# Nanobody replacements against a PKD domain-containing protein

Target, a PKD domain-containing protein from Nocardioides cavernaquae: MPTAVLRAFQRIPLPEPRLDIQPPNGKTLIGLEAIFSTEAEPFIRNLRLLGRSVDLRIHASSYEWIHGDTTTQTTDWPGKPWQRGTSIDSYITHIYEDTGNVQPQVRVTWSADYRVGNGPWQPVNGTVVRTSPPANLQVLEAEPKLVAP

Starting nanobody, numbered sequentially along the chain: EVQLVESGGGLVQAGDSLRLSCTASGRTSGTAAVAWFRQAPGKEREFVSVIISRLDFIDYADSVRGRFSISADSAKNTVYLQMNSLKPEDTAVYYCAVLGIRGLGFYFRAESVDHWGQGTQVTVSS

Predicted complex (target, then binder):
Amino acid sequence: MPTAVLRAFQRIPLPEPRLDIQPPNGKTLIGLEAIFSTEAEPFIRNLRLLGRSVDLRIHASSYEWIHGDTTTQTTDWPGKPWQRGTSIDSYITHIYEDTGNVQPQVRVTWSADYRVGNGPWQPVNGTVVRTSPPANLQVLEAEPKLVAP
Amino acid sequence: EVQLVESGGGLVQAGDSLRLSCTASGRTSGTAAVAWFRQAPGKEREFVSVIISRLDFIDYADSVRGRFSISADSAKNTVYLQMNSLKPEDTAVYYCAVLGIRGLGFYFRAESVDHWGQGTQVTVSS
Repeated sequence: MPTAVLRAFQRIPLPEPRLDIQPPNGKTLIGLEAIFSTEAEPFIRNLRLLGRSVDLRIHASSYEWIHGDTTTQTTDWPGKPWQRGTSIDSYITHIYEDTGNVQPQVRVTWSADYRVGNGPWQPVNGTVVRTSPPANLQVLEAEPKLVAP
Repeated sequence: EVQLVESGGGLVQAGDSLRLSCTASGRTSGTAAVAWFRQAPGKEREFVSVIISRLDFIDYADSVRGRFSISADSAKNTVYLQMNSLKPEDTAVYYCAVLGIRGLGFYFRAESVDHWGQGTQVTVSS
């Protein structure tokens, strides 16, 4: 049963993660906290394996944030979009130090539990990793004028 | 460094519109954002709106969202605040503010402003 469940889990269509970045228009500034988040909602699938009813309870367990400047960070939660009036410390952030173009990504590790019939939940002994398409992010400097051209 | 001059304030009736202007003179060393703040009598300065021209980013306080509009004209080095559907609660001195990068990390708080204008009075009567 455990091997059949792992194989089934590995074949489940998982959502393609999308990296959300704020500021939202594909641009940021040197020294500014860029805010990263994604969506990875848990879900359940019912399957028949080896003549038995099996429920899979699937959830994202780890997030690797690939900033595109050779740095990474790992979290156990998907971040959240920026909201004014909240502390910057409550967000997943990165500060870029050089101008240029970077292609950040998020890599989501999915885990699962299974139960056979109405039995107890047991961990699936394996994970599935899904990586977002690369975003495009332009890192700029502030201008010496009140309004940039 | 930079000197900020606001204009366009005045006395209007509820429901009217005003357009404020902020023009900069002098040298700048790094403007990350331009914001409008306001201060009603007996209250602290509060955030109204911000534009980060390099990022094509604009935001508003909830109390003015949908009524106020911030814009910029790079040729005139000027930032505008269009204020529509004015309410008596909008009565305040309005200040133009310049924020450097550090100021953006404080989410547009008055304490993080690098340079203030002298302010322009807006009074909205019933």

Every structure and binding outcome here is computed, and none is measured.

## Trial 1: T31S/L55Y/F108I

Q: Binder T31 in CDR1 contacts target E143 and L146, L55 in CDR2 nestles among target P23, K27, T28 and L29, and F108 in CDR3 rests on target W82. What does T31S/L55Y/F108I do?

A: Predicted affinity decreases sharply, so the starting design remains the incumbent. No reliable pose emerges. Tyrosine may be too bulky for the leucine's niche, though any of the replacements could be responsible.

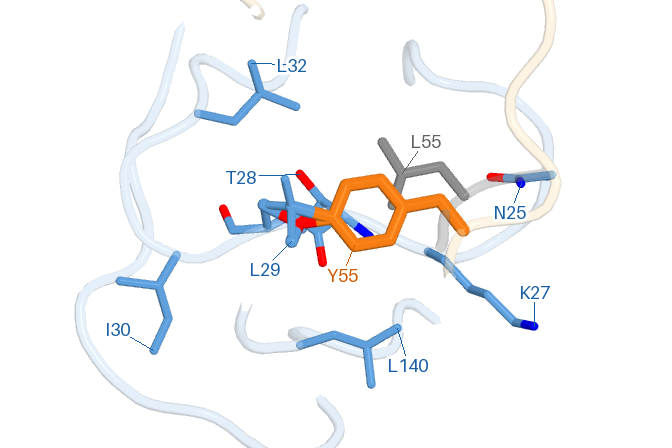
L55Y, old side chain gray and new one orange, with target K27, T28 and L29 in blue. In every panel, a dashed line is a polar contact in that particular model; the text follows the consensus of the predictions, so the two can differ.

## Trial 2: S53R/F57W/D59E

Q: In the binder's CDR2, S53 grazes target V147 and A148, F57 grazes target P24 and N25, and D59 forms a salt bridge with target R84. How does S53R/F57W/D59E fare?

A: It roughly ties in silico, and the incumbent stays. W57 lies against target P23 and P24, while E59 loses the salt bridge, so gain and loss may cancel.

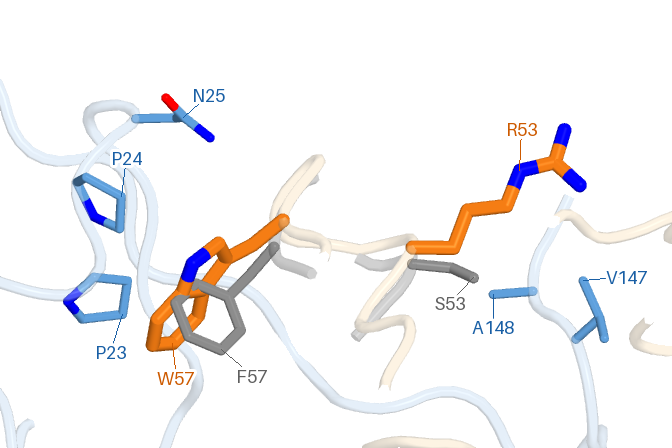
F57W/S53R with target P23, P24, V147 and A148.

## Trial 3: L55W/D59S

Q: What follows from L55W/D59S, which enlarges the side chain beside target P23 and L29 and removes an acid paired with target R84?

A: The variant is predicted to bind far worse and cannot be placed with confidence. Losing that salt bridge is tolerated in trial 2, so crowding at position 55 is the likelier cause.

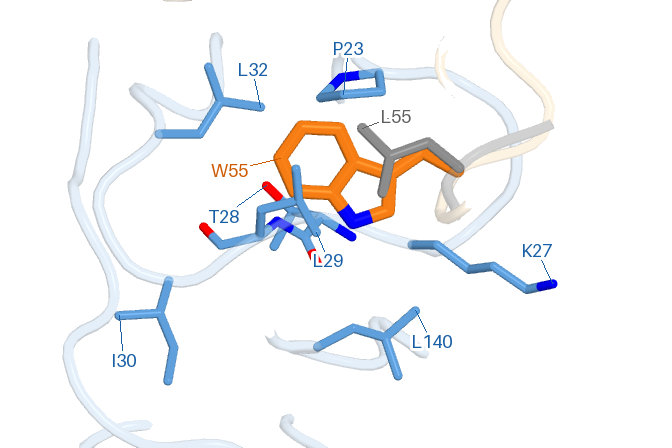
L55W overlaid on the earlier pose, with target P23, K27 and L29.

## Trial 4: G30E/L55A/L104W

Q: Binder G30 in CDR1 skims target A142 to P144, L55 fills its niche, and L104 in CDR3 touches target L32. What about G30E/L55A/L104W?

A: It comes out behind in the prediction. In a shifted pose, W104 spreads over a patch including target L32, I35 and W82, but A55 hardly reaches the target and CDR1 loses contacts. These losses may outweigh the new packing.

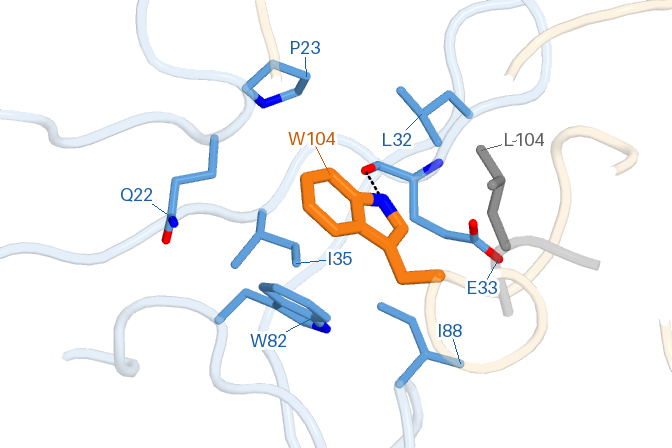
L104W with target L32, I35 and W82, the old binder overlaid on the new pose.

## Trial 5: T28R/S53A/D56R

Q: Binder T28 in CDR1 hydrogen-bonds to the backbone of target P144, S53 lies near target V147, and D56 in CDR2 pairs with target K27. Does T28R/S53A/D56R help?

A: It underperforms in silico. R28 loses the hydrogen bond, and R56 keeps a backbone bond to target N25 but loses the salt bridge. A positive charge beside the target's lysine is probably unfavorable.

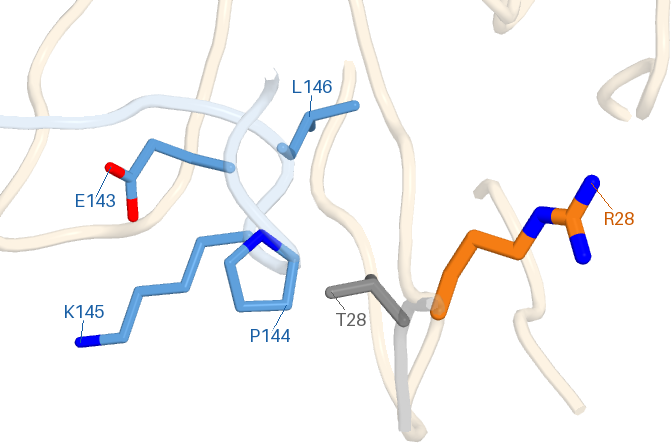
T28R with target P144 and K145.

## Trial 6: G30S/T31D/R54G

Q: Binder G30 skims target E143, and T31 bonds to its backbone. R54 in CDR2 forms a salt bridge with the same glutamate and leans on target L29 and L140. How does G30S/T31D/R54G compare?

A: Predicted affinity decreases. The pose moves, and the new residues make only glancing contact. Glycine has no side chain to cover the leucines, and D31 may be repelled by target E143.

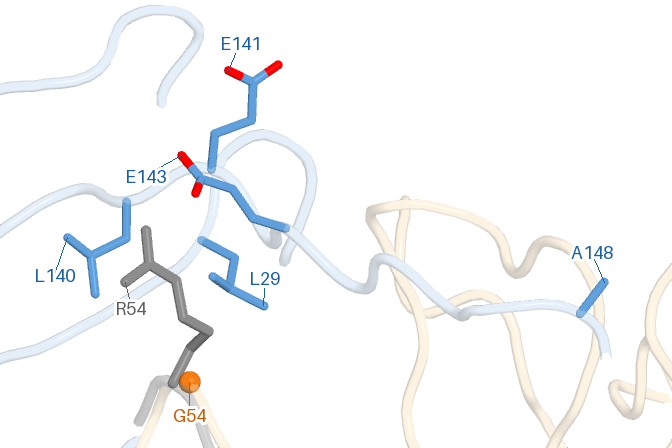
R54G with target L29, L140 and E143.

## Trial 7: I101D/G105Q/Y107R

Q: In the binder's CDR3, I101 covers target L29, G31 and L32, G105 brushes target E33 and I88, and Y107 rests on target W82 and I88. What comes of I101D/G105Q/Y107R?

A: The variant is predicted to bind worse. Q105 gains a hydrogen bond to target E33, but D101 has no lasting contact and R107 only faint ones. Charged side chains probably suit these nonpolar surfaces poorly.

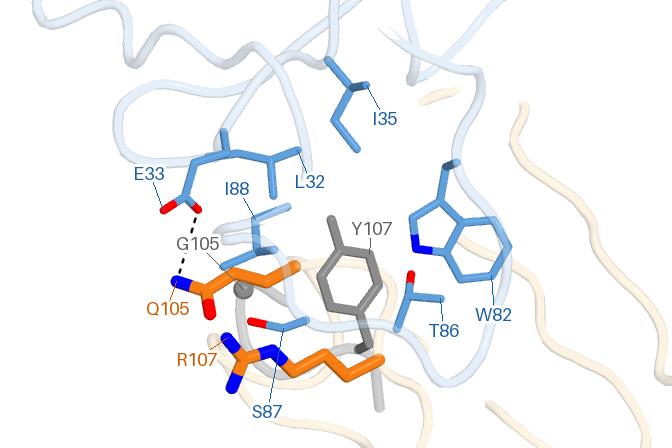
Y107R/G105Q with target E33, W82 and I88.

## Trial 8: T28Q/G30W/L55D

Q: Binder T28 bonds to target P144, G30 lies close by, and L55 presses against target P23 and L29. What is the effect of T28Q/G30W/L55D?

A: It falls far behind in the prediction, with no trustworthy pose. Burying aspartate in place of leucine is plausibly costly, although the CDR1 replacements may contribute.

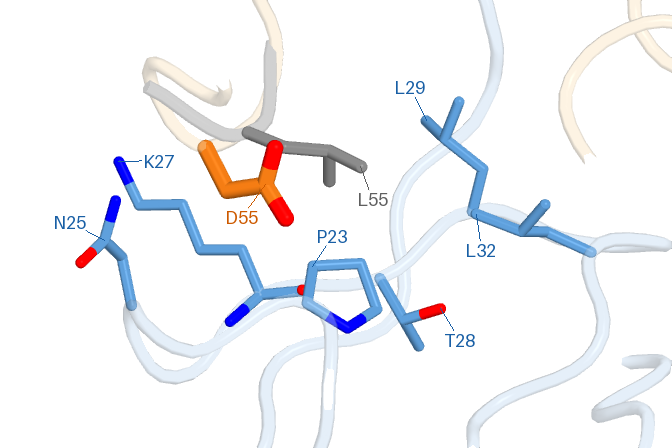
L55D overlaid on the earlier pose, with target P23, K27 and L29.

## Trial 9: T28D/F57G/I101R

Q: Binder T28 bonds to target P144, F57 grazes target P24, and I101 covers target L29 and L32. Where does T28D/F57G/I101R land?

A: It underperforms heavily in silico and yields no dependable pose. Arginine, like aspartate earlier, may be a poor match for the nonpolar patch under position 101, and glycine could loosen CDR2.

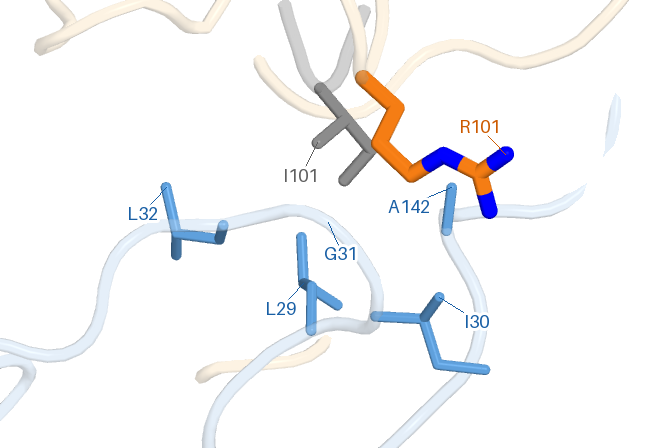
I101R with target L29, G31 and L32.

## Trial 10: S53T/L55S/D56N

Q: Binder S53 skims target V147, while L55 and D56 meet target K27 through packing and a salt bridge, respectively. What does S53T/L55S/D56N bring?

A: Predicted affinity decreases steeply, and the binder's placement becomes uncertain. Giving up both nonpolar bulk and a negative charge probably weakens the hold of CDR2.

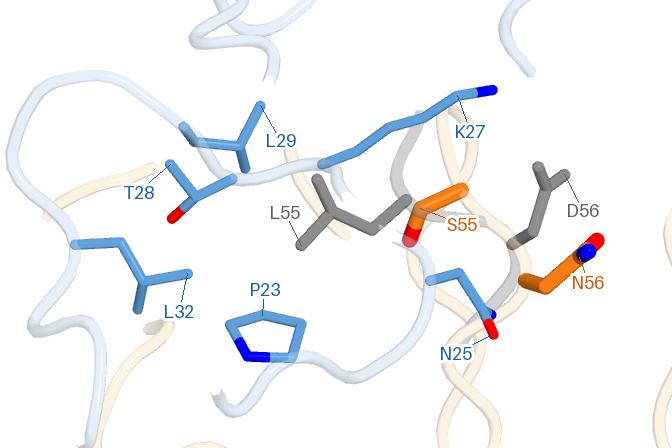
L55S/D56N overlaid on the earlier pose, with target N25, K27 and L29.

## Trial 11: T31S/F57E/V98T

Q: Binder T31 contacts target E143 and L146, F57 grazes target P24, and V98 in CDR3 just reaches target L146. How does T31S/F57E/V98T perform?

A: Predicted affinity is about unchanged, and the incumbent is kept. S31 loses the backbone bond and packing, E57 settles against target P24, and T98 stays peripheral. This suggests that T31S alone does not explain trial 1.

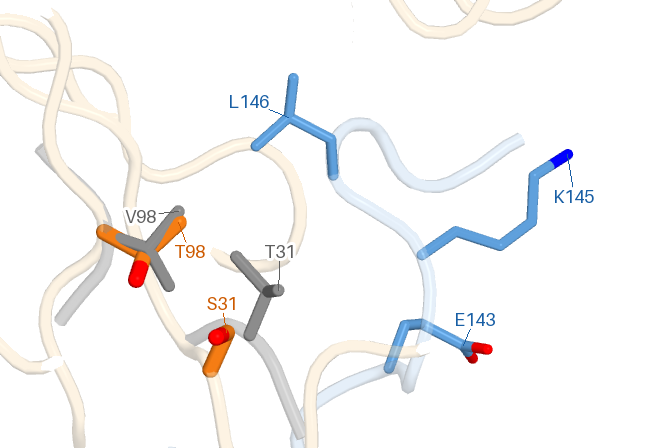
T31S/V98T with target E143, K145 and L146.

## Trial 12: V34T/F57I

Q: Binder V34 in CDR1 rests on target L146, and F57 lightly touches target P24 and N25. What happens with V34T/F57I?

A: It comes out ahead in the prediction and becomes the incumbent. I57 sits against target P24, while T34 has no stable contact. CDR1 trades some contacts for backbone bonds from binder G26 and T28 to target V147 and K145, respectively. That pairing may explain the gain, but neither replacement is tested alone.

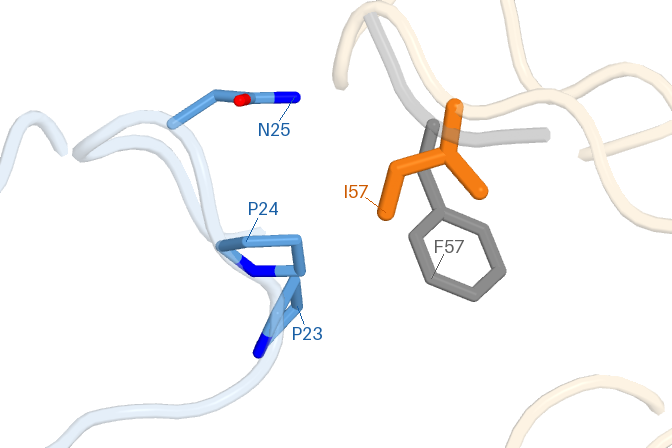
F57I with target P23, P24 and N25.

## Trial 13: T28A/L55P/F108L

Q: In the new incumbent, binder T28 bonds to target K145, L55 fills its niche and bonds through its backbone to target N25, and F108 leans on target R84. How does T28A/L55P/F108L fare?

A: It is predicted to bind far worse, and no credible pose results. Proline restricts the backbone and lacks an amide hydrogen, so it may distort CDR2.

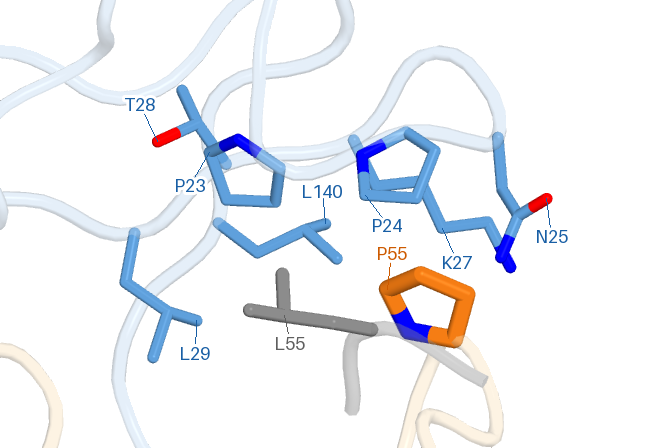
L55P overlaid on the earlier pose, with target P23, N25 and L29.

## Trial 14: T34V/G105N/F108D

Q: Binder T34 has no steady partner, G105 now brushes target L32, and F108 leans on target R84. What does T34V/G105N/F108D do?

A: It outperforms the incumbent in silico and takes its place. The restored V34 meets target L146 again. N105 hydrogen-bonds to target E33 and W82 and touches target I88, while D108 stays against target R84 and bonds to the backbone of target G85. This polar network may anchor CDR3, though the reversion could also help.

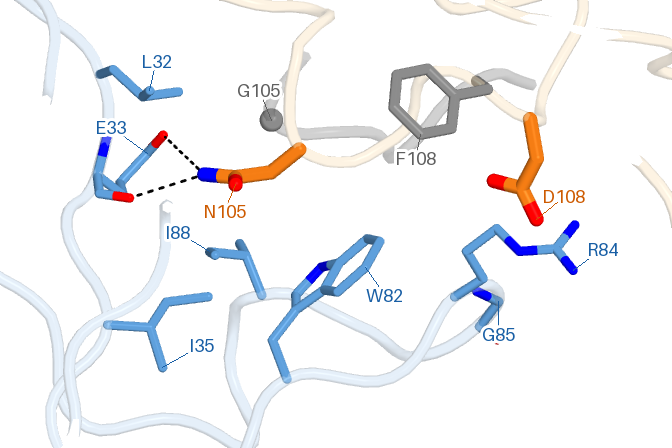
G105N/F108D with target E33, W82, R84 and G85.

## Trial 15: R54I/I101V/F106Q

Q: Binder R54 engages target L140, E141 and E143, I101 covers target L29, G31 and L32, and F106 in CDR3 rests on target S87 and I88. What about R54I/I101V/F106Q?

A: Predicted affinity increases, and these replacements are kept. I54 gives up the salt bridge but fits against target L29 and L140, V101 holds the same patch, and Q106 makes little contact. Since glycine at 54 accompanies a decline, nonpolar packing may matter more there than charge, though no replacement is isolated.

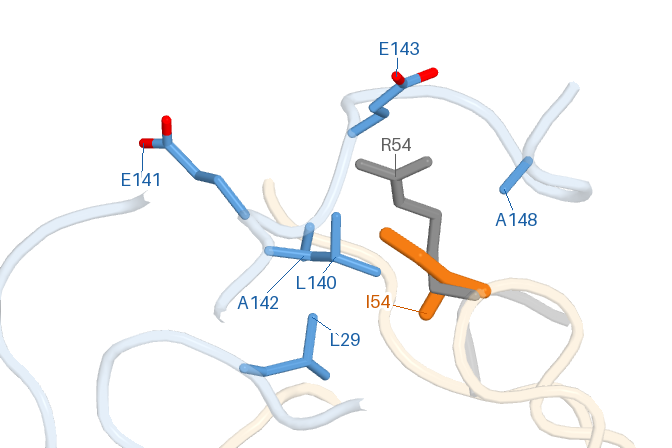
R54I with target L29, L140 and E143.

## R54I/F57I/I101V/G105N/F106Q/F108D together

The trial 15 design is the best overall, with a confidently modelled interface and far better predicted binding than the start.

Its sequence: EVQLVESGGGLVQAGDSLRLSCTASGRTSGTAAVAWFRQAPGKEREFVSVIISILDIIDYADSVRGRFSISADSAKNTVYLQMNSLKPEDTAVYYCAVLGVRGLNQYDRAESVDHWGQGTQVTVSS

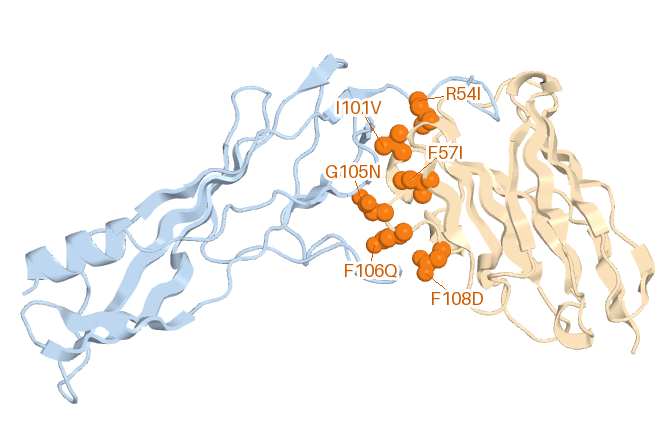
The final complex, target pale blue and binder pale orange, with side chains that differ from the start as orange spheres.

## What this target wants from a binder

Replacements always come in groups here, so preferences at single positions are inferences. In CDR2, the predictions favor leucine at 55 against target P23 and K27 to L29, aspartate at 56 for target K27, and isoleucine at 54 for target L29 and L140. Position 57, beside target P24, is more permissive, with isoleucine in the best design.

In CDR3, they favor a branched nonpolar residue at 101, tyrosine at 107 against target W82, asparagine at 105 bonding to target E33, and aspartate at 108 near target R84. CDR1 and framework N77 hold the target's E143 to V147 stretch through bonds to its backbone and packing around target L146.

The predictions argue most strongly against replacing binder L55, since every variant that does so falls behind. They also discourage charge at 101, arginine at 56 or 107, and glycine at 54 or 57.